# Reshaping a nanobody against primosomal replication protein N

Our target was primosomal replication protein N from Yersiniaceae: MRNPPIDFDGLISITDHLKALVAAEDSITEIERRLKTATDNDAGWRHRAKYALESWKSTRRRITARLALLRQQEKEATQQSRETHCEYLIEEMKRYFPRAAFLACDHRARLRMQSMTLEVRSER

Our starting binder was this nanobody: QLQLVESGGGLVQAGGSMRLSCAASRNSNIYAMGWHRQAPGKQRELVAKIANGLINYADSVKGRFTISRDNTKNTVYLQMNSLKVEDTAVYYCAARDLIDPPTYWGQGTQVTVSS

A model of the two together, with the target as the first chain:
């Protein structure tokens, strides 16, 4: 039984992966429960059950890895979108504001960043 | 042994609707259930599958067919809407157990769509 229990080509969104992760966890838990509580099963069943358990655990690891990658990609895309928006905003502000006003705003923004850094560093 | 019993097939006019049901004979932990179909002279093909909360459809039935599952009864349903003559086939219920590797198949139910 080498085929994975889940069709990974069908997992597209983060939500798809989260649903698959819950299902994999439930399957692992149920197989572990059956292995601990079943007393009248033959040795062949226990071997198949242990094999199935490892297959589900491998599937869980693969879902978890794919999910981590997707979350990082989403974070990077969101940050890129915010950076692009800020760049366009700054370009428009330079067109309508006197240079001195723009530099004053830039200076105040730098002070806010510096203040936030000092607060994190000084944790009381 | 897991046995699957299909019901709900029959004759329906094109554009009509039909609901198939499939019940598992024992209360086992079935992680996947689905429907396949085989038209005369063709190979059996996947129609719809629900596995661990994930649903897959064949492209030919997307938007027309809906699969659902009642885990408390180990029963899977296929709601078939806007039926076409091309949907005429024997529909087989399929299930996979958490542990036992083979796919379990029902006996099949005939769905005939007349023009």
């Amino acid at each position: 039984m080498r085929n994975p229990p889940i069709d990974f080509d069908g997992l597209i969104s983060i939500t798809d992966h989260l649903k698959a992760l819950v299902a994999a966890e439930d399957s692992i838990t149920e197989i572990e429960r059956r292995l601990k509580t079943a007393t009248d099963n033959d040795a062949g069943w226990r071997h198949r059950a242990k094999y199935a358990l490892e297959s589900w655990k491998s599937t869980r690891r693969r879902i978890t890895a794919r999910l981590a990658l997707l979350r990082q990609q989403e974070k990077e895309a969101t940050q890129q979108s915010r950076e692009t928006h800020c760049e366009y905003l700054i370009e428009e502000m330079k067109r309508y504001f006197p240079r001195a006003a723009f530099l004053a705003c830039d200076h105040r923004a730098r002070l806010r960043m510096q203040s936030m850094t000092l607060e994190v560093r000084s944790e009381r | 042994q897991l046995q699957l019993v299909e019901s709900g097939g029959g004759l329906v006019q094109a554009g009509g609707s039909m609901r198939l049901s499939c019940a598992a004979s024992r209360n086992s932990n079935i992680y996947a259930m689905g429907w396949h179909r085989q038209a005369p002279g063709k190979q059996r093909e996947l129609v719809a599958k629900i596995a661990n909360g994930l649903i897959n459809y064949a492209d030919s039935v997307k938007g027309r067919f809906t699969i659902s599952r009642d885990n408390t009864k180990n029963t899977v349903y296929l709601q078939m809407n806007s039926l076409k003559v091309e949907d005429t086939a024997v529909y087989y219920c399929a299930a996979r157990d958490l542990i036992d590797p083979p796919t379990y198949w029902g006996q099949g139910t005939q769905v005939t769509v007349s023009s």

The site was mostly helical. The binder's CDR3 lay against target Ile31, Trp45 and Trp56, among charged residues such as Arg34 and Arg48. CDR2 covered target Leu11, Ala20 and Ala23, while CDR1 reached target Pro5 and Trp56.

All structures here were computed, so every effect on binding is a prediction and not a measurement. Numbering runs sequentially along each chain, without an antibody scheme. In each round, a script edited the best design so far, which we will call the template.

## CDR3 and the neighboring CDR2 patch

Round 1 made L98I, at a leucine that rested against target Ser27, Glu30, Ile31 and Trp56. The variant was predicted to bind better and became the template. Ile98 stayed against Glu30 and Ile31, and its backbone formed a hydrogen bond to Trp56. Binder Leu54 also reached target Lys19, and binder Ile99 reached target Ala52. Branching nearer the backbone may have seated the loop more comfortably.

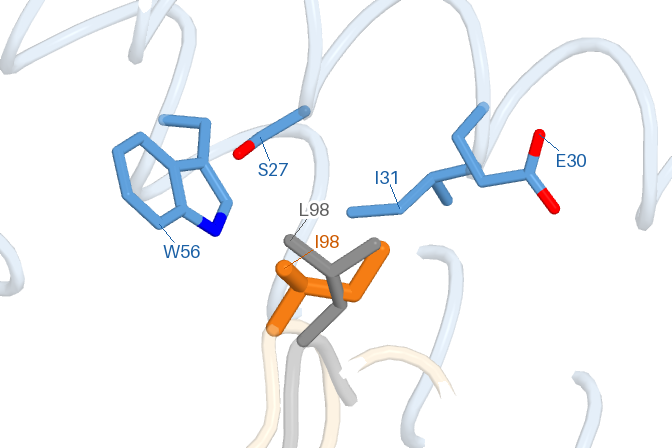
L98I is shown with the old side chain in gray, the new one in orange, and target Ser27, Glu30, Ile31 and Trp56 in blue. In every panel, a dashed line is a polar contact in that particular model; the discussion ignores those that don't recur across predictions.

Round 2 moved next door with I99F. The isoleucine nestled among target Ile31, Trp45, Arg48, Ala49 and Ala52. The predicted effect was strongly negative, and Ile99 stayed. The variant could not be placed reliably, so we can only suspect that a rigid ring was too large for this pocket.

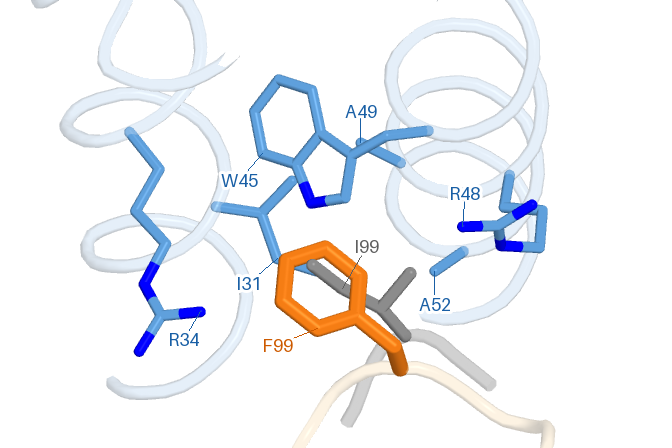
I99F is shown with target Ile31, Trp45, Arg48, Ala49 and Ala52.

Round 3 tried L54F in CDR2, where leucine touched target Leu11, Lys19 and Ala20. The calculation disfavored it, and the template stood. Phe54 kept Leu11 and Ala20 but traded Lys19 for Asp16, while binder Ile99 picked up target Arg34. The flat ring perhaps fitted this surface less well than leucine did.

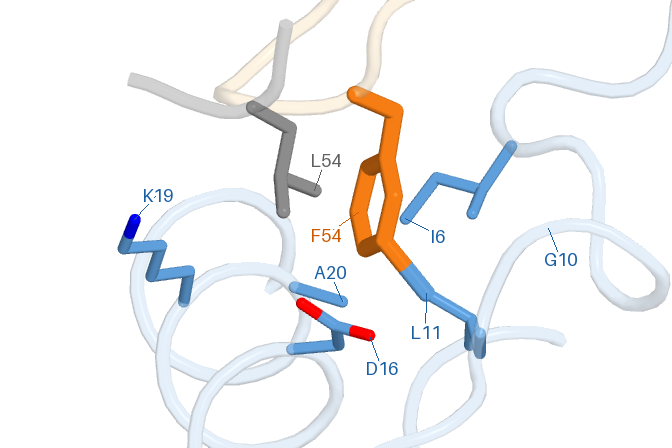
L54F is shown with target Leu11, Asp16, Lys19 and Ala20.

Round 4 made I99V, back in the pocket running from target Ile31 and Trp45 to Ala52. The modelled interface deteriorated, so the edit was dropped. Valine retained only target Arg48 and Ala49. Binder Leu54 lost target Lys19 and Ala20, although binder Pro101 gained target Arg2. Here was a likely size preference, with valine too short and phenylalanine too bulky.

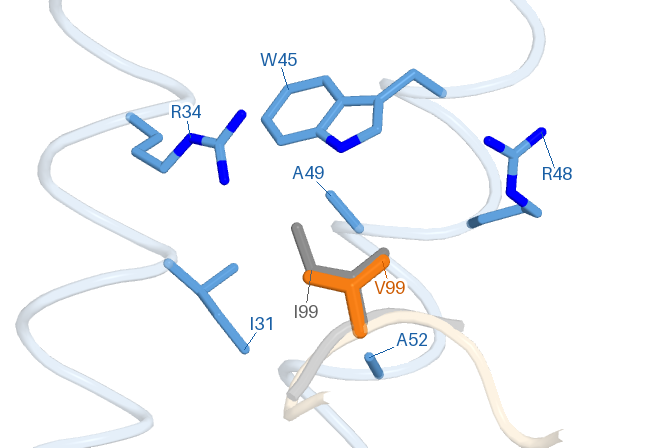
I99V is shown with target Ile31, Trp45, Arg48, Ala49 and Ala52.

Round 5 introduced N52L, at an asparagine lying against target Ala23. Predicted binding was essentially unchanged, and the template kept Asn52. Leucine touched target Ile6 and Ala20 as well as Ala23, so extra hydrophobic contact did not automatically help.

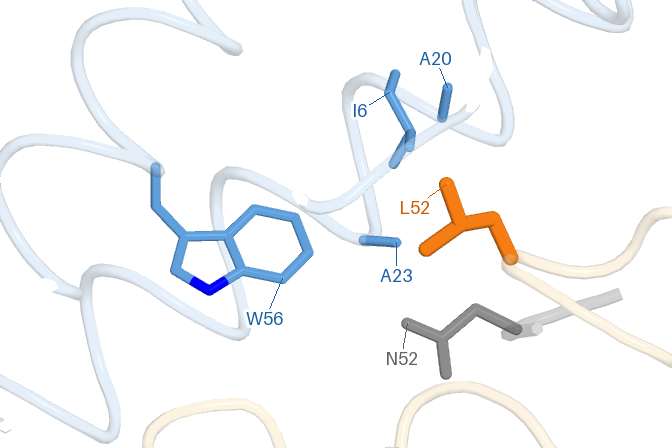
N52L is shown with target Ile6, Ala20, Ala23 and Trp56.

Round 6 combined L54I/I98Y. Leu54 had touched target Leu11, Lys19 and Ala20, while Ile98 met target Glu30 and Ile31 and bonded to Trp56. The pair was computed to be highly unfavorable and was discarded. No trustworthy arrangement of the complex emerged. Crowding by tyrosine was plausible, but we cannot separate it from the altered branching at position 54.

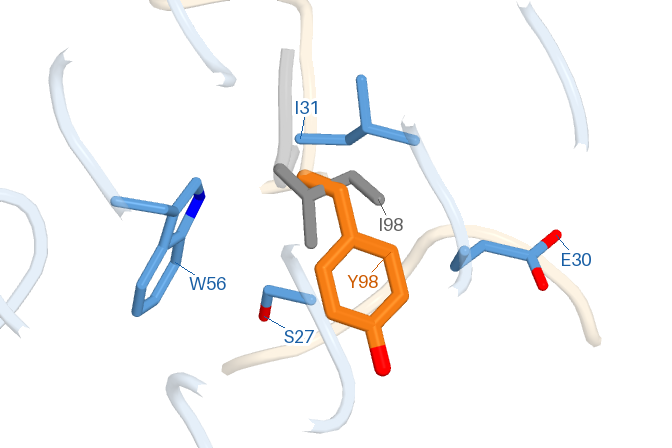
I98Y is shown with target Ser27, Glu30, Ile31 and Trp56.

## The charged rim at target Lys19 and Arg34

Round 7 paired N29G/G53E. Asn29 only grazed target Glu30 and Arg34, as Gly53 did target Lys19. The modelled interface improved, and both edits entered the template. Gly29 remained at the fringe of Arg34, and Glu53 lay against Lys19, though without a salt bridge. Binder Asn52 gained a hydrogen bond to target Asp26, while binder Arg26 came near the likewise positive Arg34. Either the added packing or a more pliable CDR1 could have been responsible.

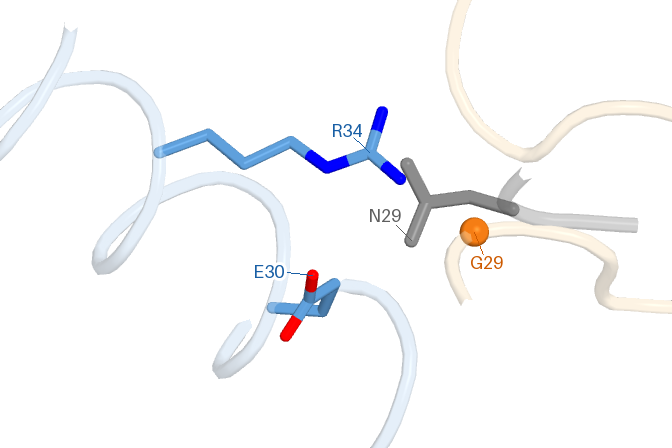
N29G is shown with target Glu30 and Arg34.

Round 8 tested R26A/I98L. Arg26 sat near target Arg34, and Ile98 now touched target Ser27, Glu30 and Ile31 alongside its bond to Trp56. This design was predicted to bind worse and was set aside. Ala26 made no lasting contact, and Leu98 leaned on Trp56 without the backbone hydrogen bond. Given round 1, the return to leucine probably outweighed any relief of charge repulsion, although R26A was never tested alone.

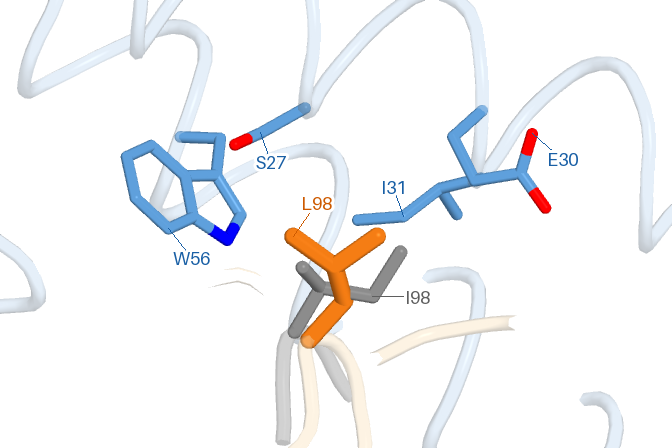
I98L is shown with target Ser27, Glu30, Ile31 and Trp56.

## The surface around target Pro5 and Trp56

Round 9 brought Y31F/A51I. Tyr31 lay against target Pro5 and Trp56 and hydrogen-bonded to the Pro5 backbone, while Ala51 just brushed target Ala23. The calculation favored the pair, which was carried forward. Phe31 kept both packing partners without the hydrogen bond, and Ile51 still hardly reached Ala23. Binder Ser28 gained a hydrogen bond to target Arg34, and binder Leu54 met target Asp16. Burying a hydroxyl costs interactions with water, which tyrosine's bond may not have repaid, though Ile51 might also have contributed.

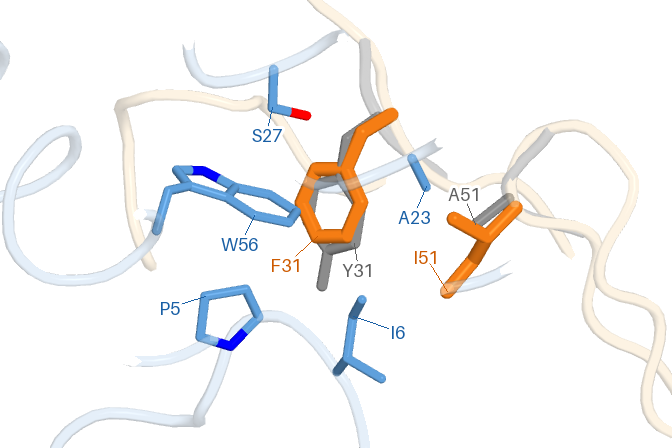
Y31F/A51I is shown with target Pro5, Ile6, Ala23, Ser27 and Trp56.

Round 10 made F31Y/L54V, with Phe31 starting against target Pro5 and Trp56, and Leu54 against target Leu11 and Asp16. The predicted effect was negative, and neither edit was kept. Tyr31 recovered its hydrogen bond and binder Ile98 added contact with Trp56, but binder Ser28 lost its bond. Val54 merely skimmed target Gly10, Leu11 and Asp16. The shortened side chain, the restored hydroxyl or both could explain the loss.

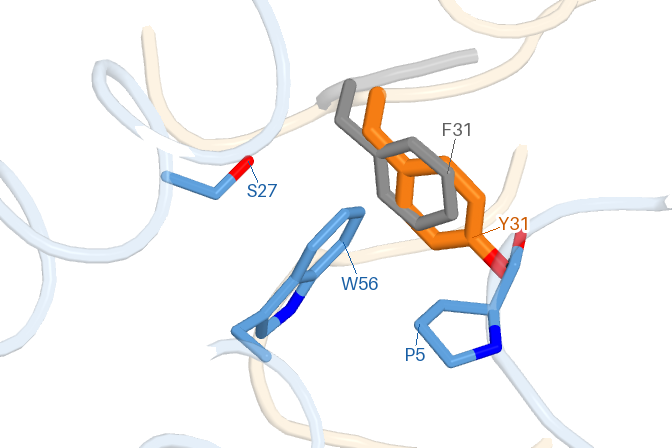
F31Y is shown with target Pro5, Ser27 and Trp56.

Round 11 tried F31G/N52R, changing the ring on target Pro5 and Trp56 and the asparagine that touched target Ala23 and bonded to Asp26. The combination was computed to be unfavorable, leaving the template intact. Arg52 formed a salt bridge with Asp26 and binder Ile51 settled against Ala23, but Gly31 had no stable partner. Losing the ring probably cost more than those contacts could return.

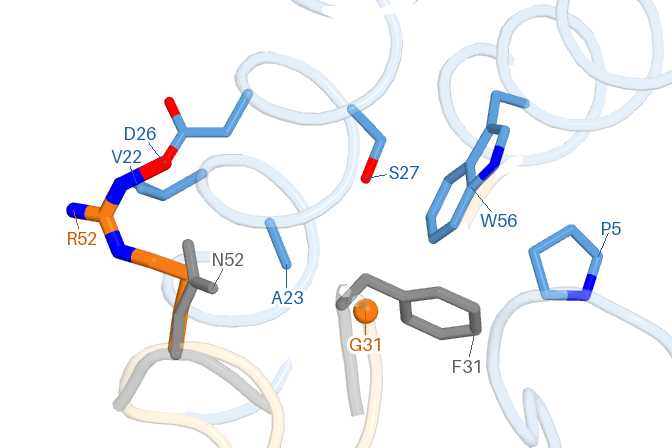
F31G/N52R is shown with target Pro5, Ala23, Asp26 and Trp56.

## Across the CDR1 and CDR2 contacts

Round 12 introduced S28T/E53W. Ser28 had hydrogen-bonded to target Arg34, and Glu53 had rested on target Lys19. The predicted effect was roughly neutral, and the template was retained. Thr28 only grazed target Glu30 and Arg34, while Trp53 covered target Lys19 and Val22. Either both positions were tolerant, or a gain offset a loss.

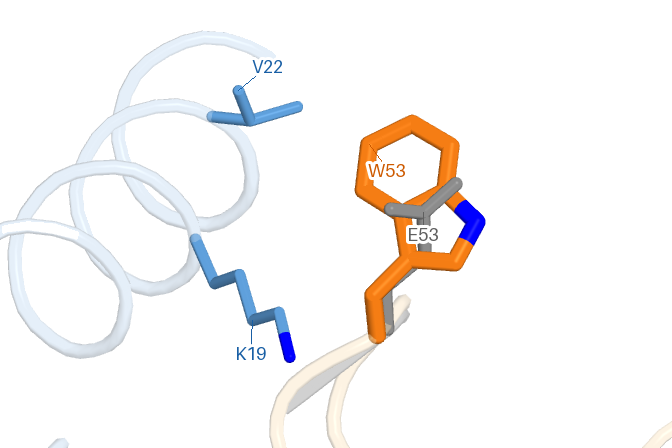
E53W is shown with target Lys19 and Val22.

Round 13 made S28E alone, at that same serine bonded to target Arg34. The variant was predicted to bind about as well, and Ser28 stayed. Glutamate scarcely met Arg34 and formed no salt bridge, while binder Asn56 gained a hydrogen bond to the backbone of target Gly10. The serine's bond therefore seemed dispensable, or at least replaceable.

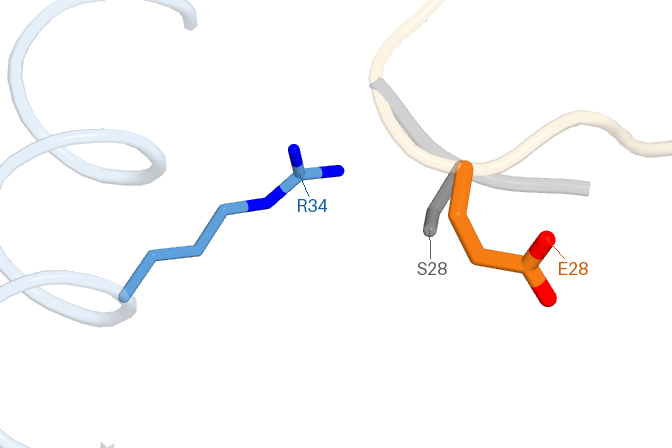
S28E is shown with target Arg34.

Round 14 paired F31Q/P101Q. Phe31 sat on target Pro5 and Trp56, and Pro101 in CDR3 lightly touched target Arg2. The modelled interface deteriorated sharply, and both edits were rejected. Gln31 bonded to the Pro5 backbone and touched Trp56, but no longer packed against the proline. Gln101 leaned on Arg2, and target Arg34 exchanged its bond to binder Ser28 for a salt bridge with binder Asp97. Polar contacts were probably a poor substitute for the ring, and removing proline may also have loosened CDR3.

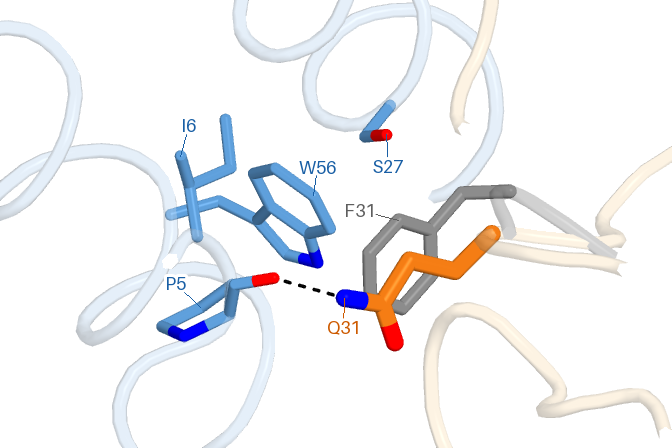
F31Q is shown with target Pro5, Ile6, Ser27 and Trp56.

Round 15 tested I51L/N52D. Ile51 brushed target Ala23, while Asn52 rested on it and bonded to target Asp26. The calculation disfavored this pair, and it was not adopted. Leu51 made marginal contact with target Ile6. Asp52 kept Ala23 but put a negative charge beside Asp26 in place of the hydrogen bond, making repulsion a likely contributor.

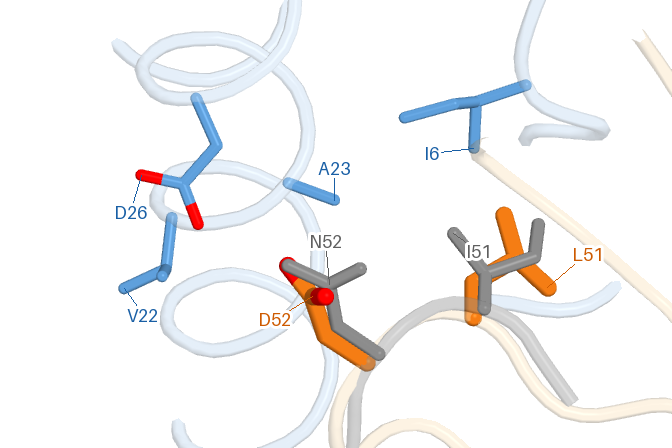
I51L/N52D is shown with target Ile6, Val22, Ala23 and Asp26.

Round 16 combined N52L/N56D, with Asn52 engaging target Ala23 and Asp26, and Asn56 just reaching target Gly10. The design was predicted to bind far worse, and the template stood. Leu52 touched target Val22 and Ala23 without bonding to Asp26, Asp56 had no persistent contact, and binder Ser28 lost its bond. N52L had been neutral in round 5, before the Asp26 bond appeared, so the drop could reflect that changed setting, the new charge at binder position 56, or both.

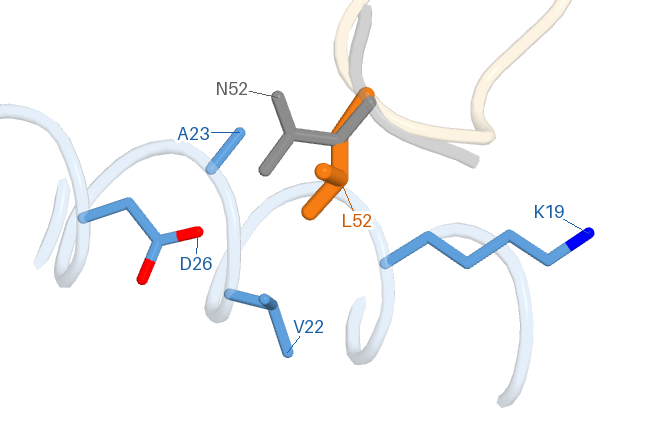
N52L is shown with target Lys19, Val22, Ala23 and Asp26.

## The whole interface

The best design came from round 9, carried N29G/Y31F/A51I/G53E/L98I, and was predicted to bind far better than the start, with moderate confidence in its modelled interface.

Its sequence was: QLQLVESGGGLVQAGGSMRLSCAASRNSGIFAMGWHRQAPGKQRELVAKIINELINYADSVKGRFTISRDNTKNTVYLQMNSLKVEDTAVYYCAARDIIDPPTYWGQGTQVTVSS

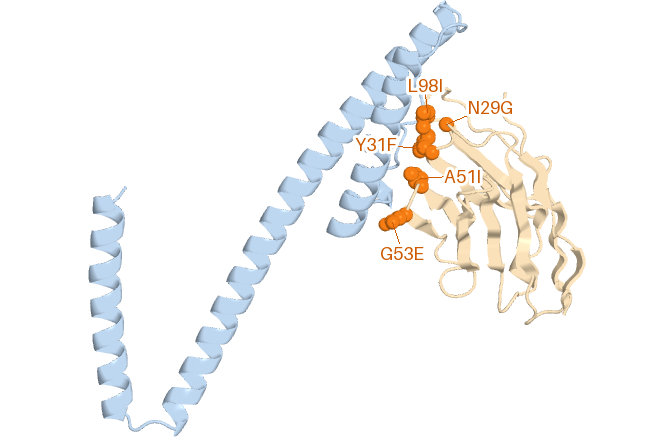
The final complex is shown with the target in pale blue, the binder in pale orange, and side chains that differ from the start as orange spheres.

So what did this target want? In CDR3, the predictions favored closely fitted aliphatic side chains: Ile98 with its backbone bonded to target Trp56, and Ile99 in the pocket by target Ile31 and Trp45. Binder Asp100 kept its salt bridge to target Arg48, but was never edited.

Elsewhere, they favored leucine at binder position 54 against target Leu11. On the less certain evidence of paired edits, they also favored a nonpolar ring at 31 against target Pro5 and Trp56, and a neutral hydrogen-bonding side chain at 52 facing target Asp26. Binder Gly29, Ile51 and Glu53 arrived in favorable pairs without earning individual credit, and position 28 appeared tolerant.

The predictions argued against larger or smaller side chains at binder positions 54 and 99 and, more tentatively, against tyrosine at 98, acids at 52 or 56, and losing the ring at 31. Overall, they favored keeping the hydrophobic fit over trading it for new polar contacts.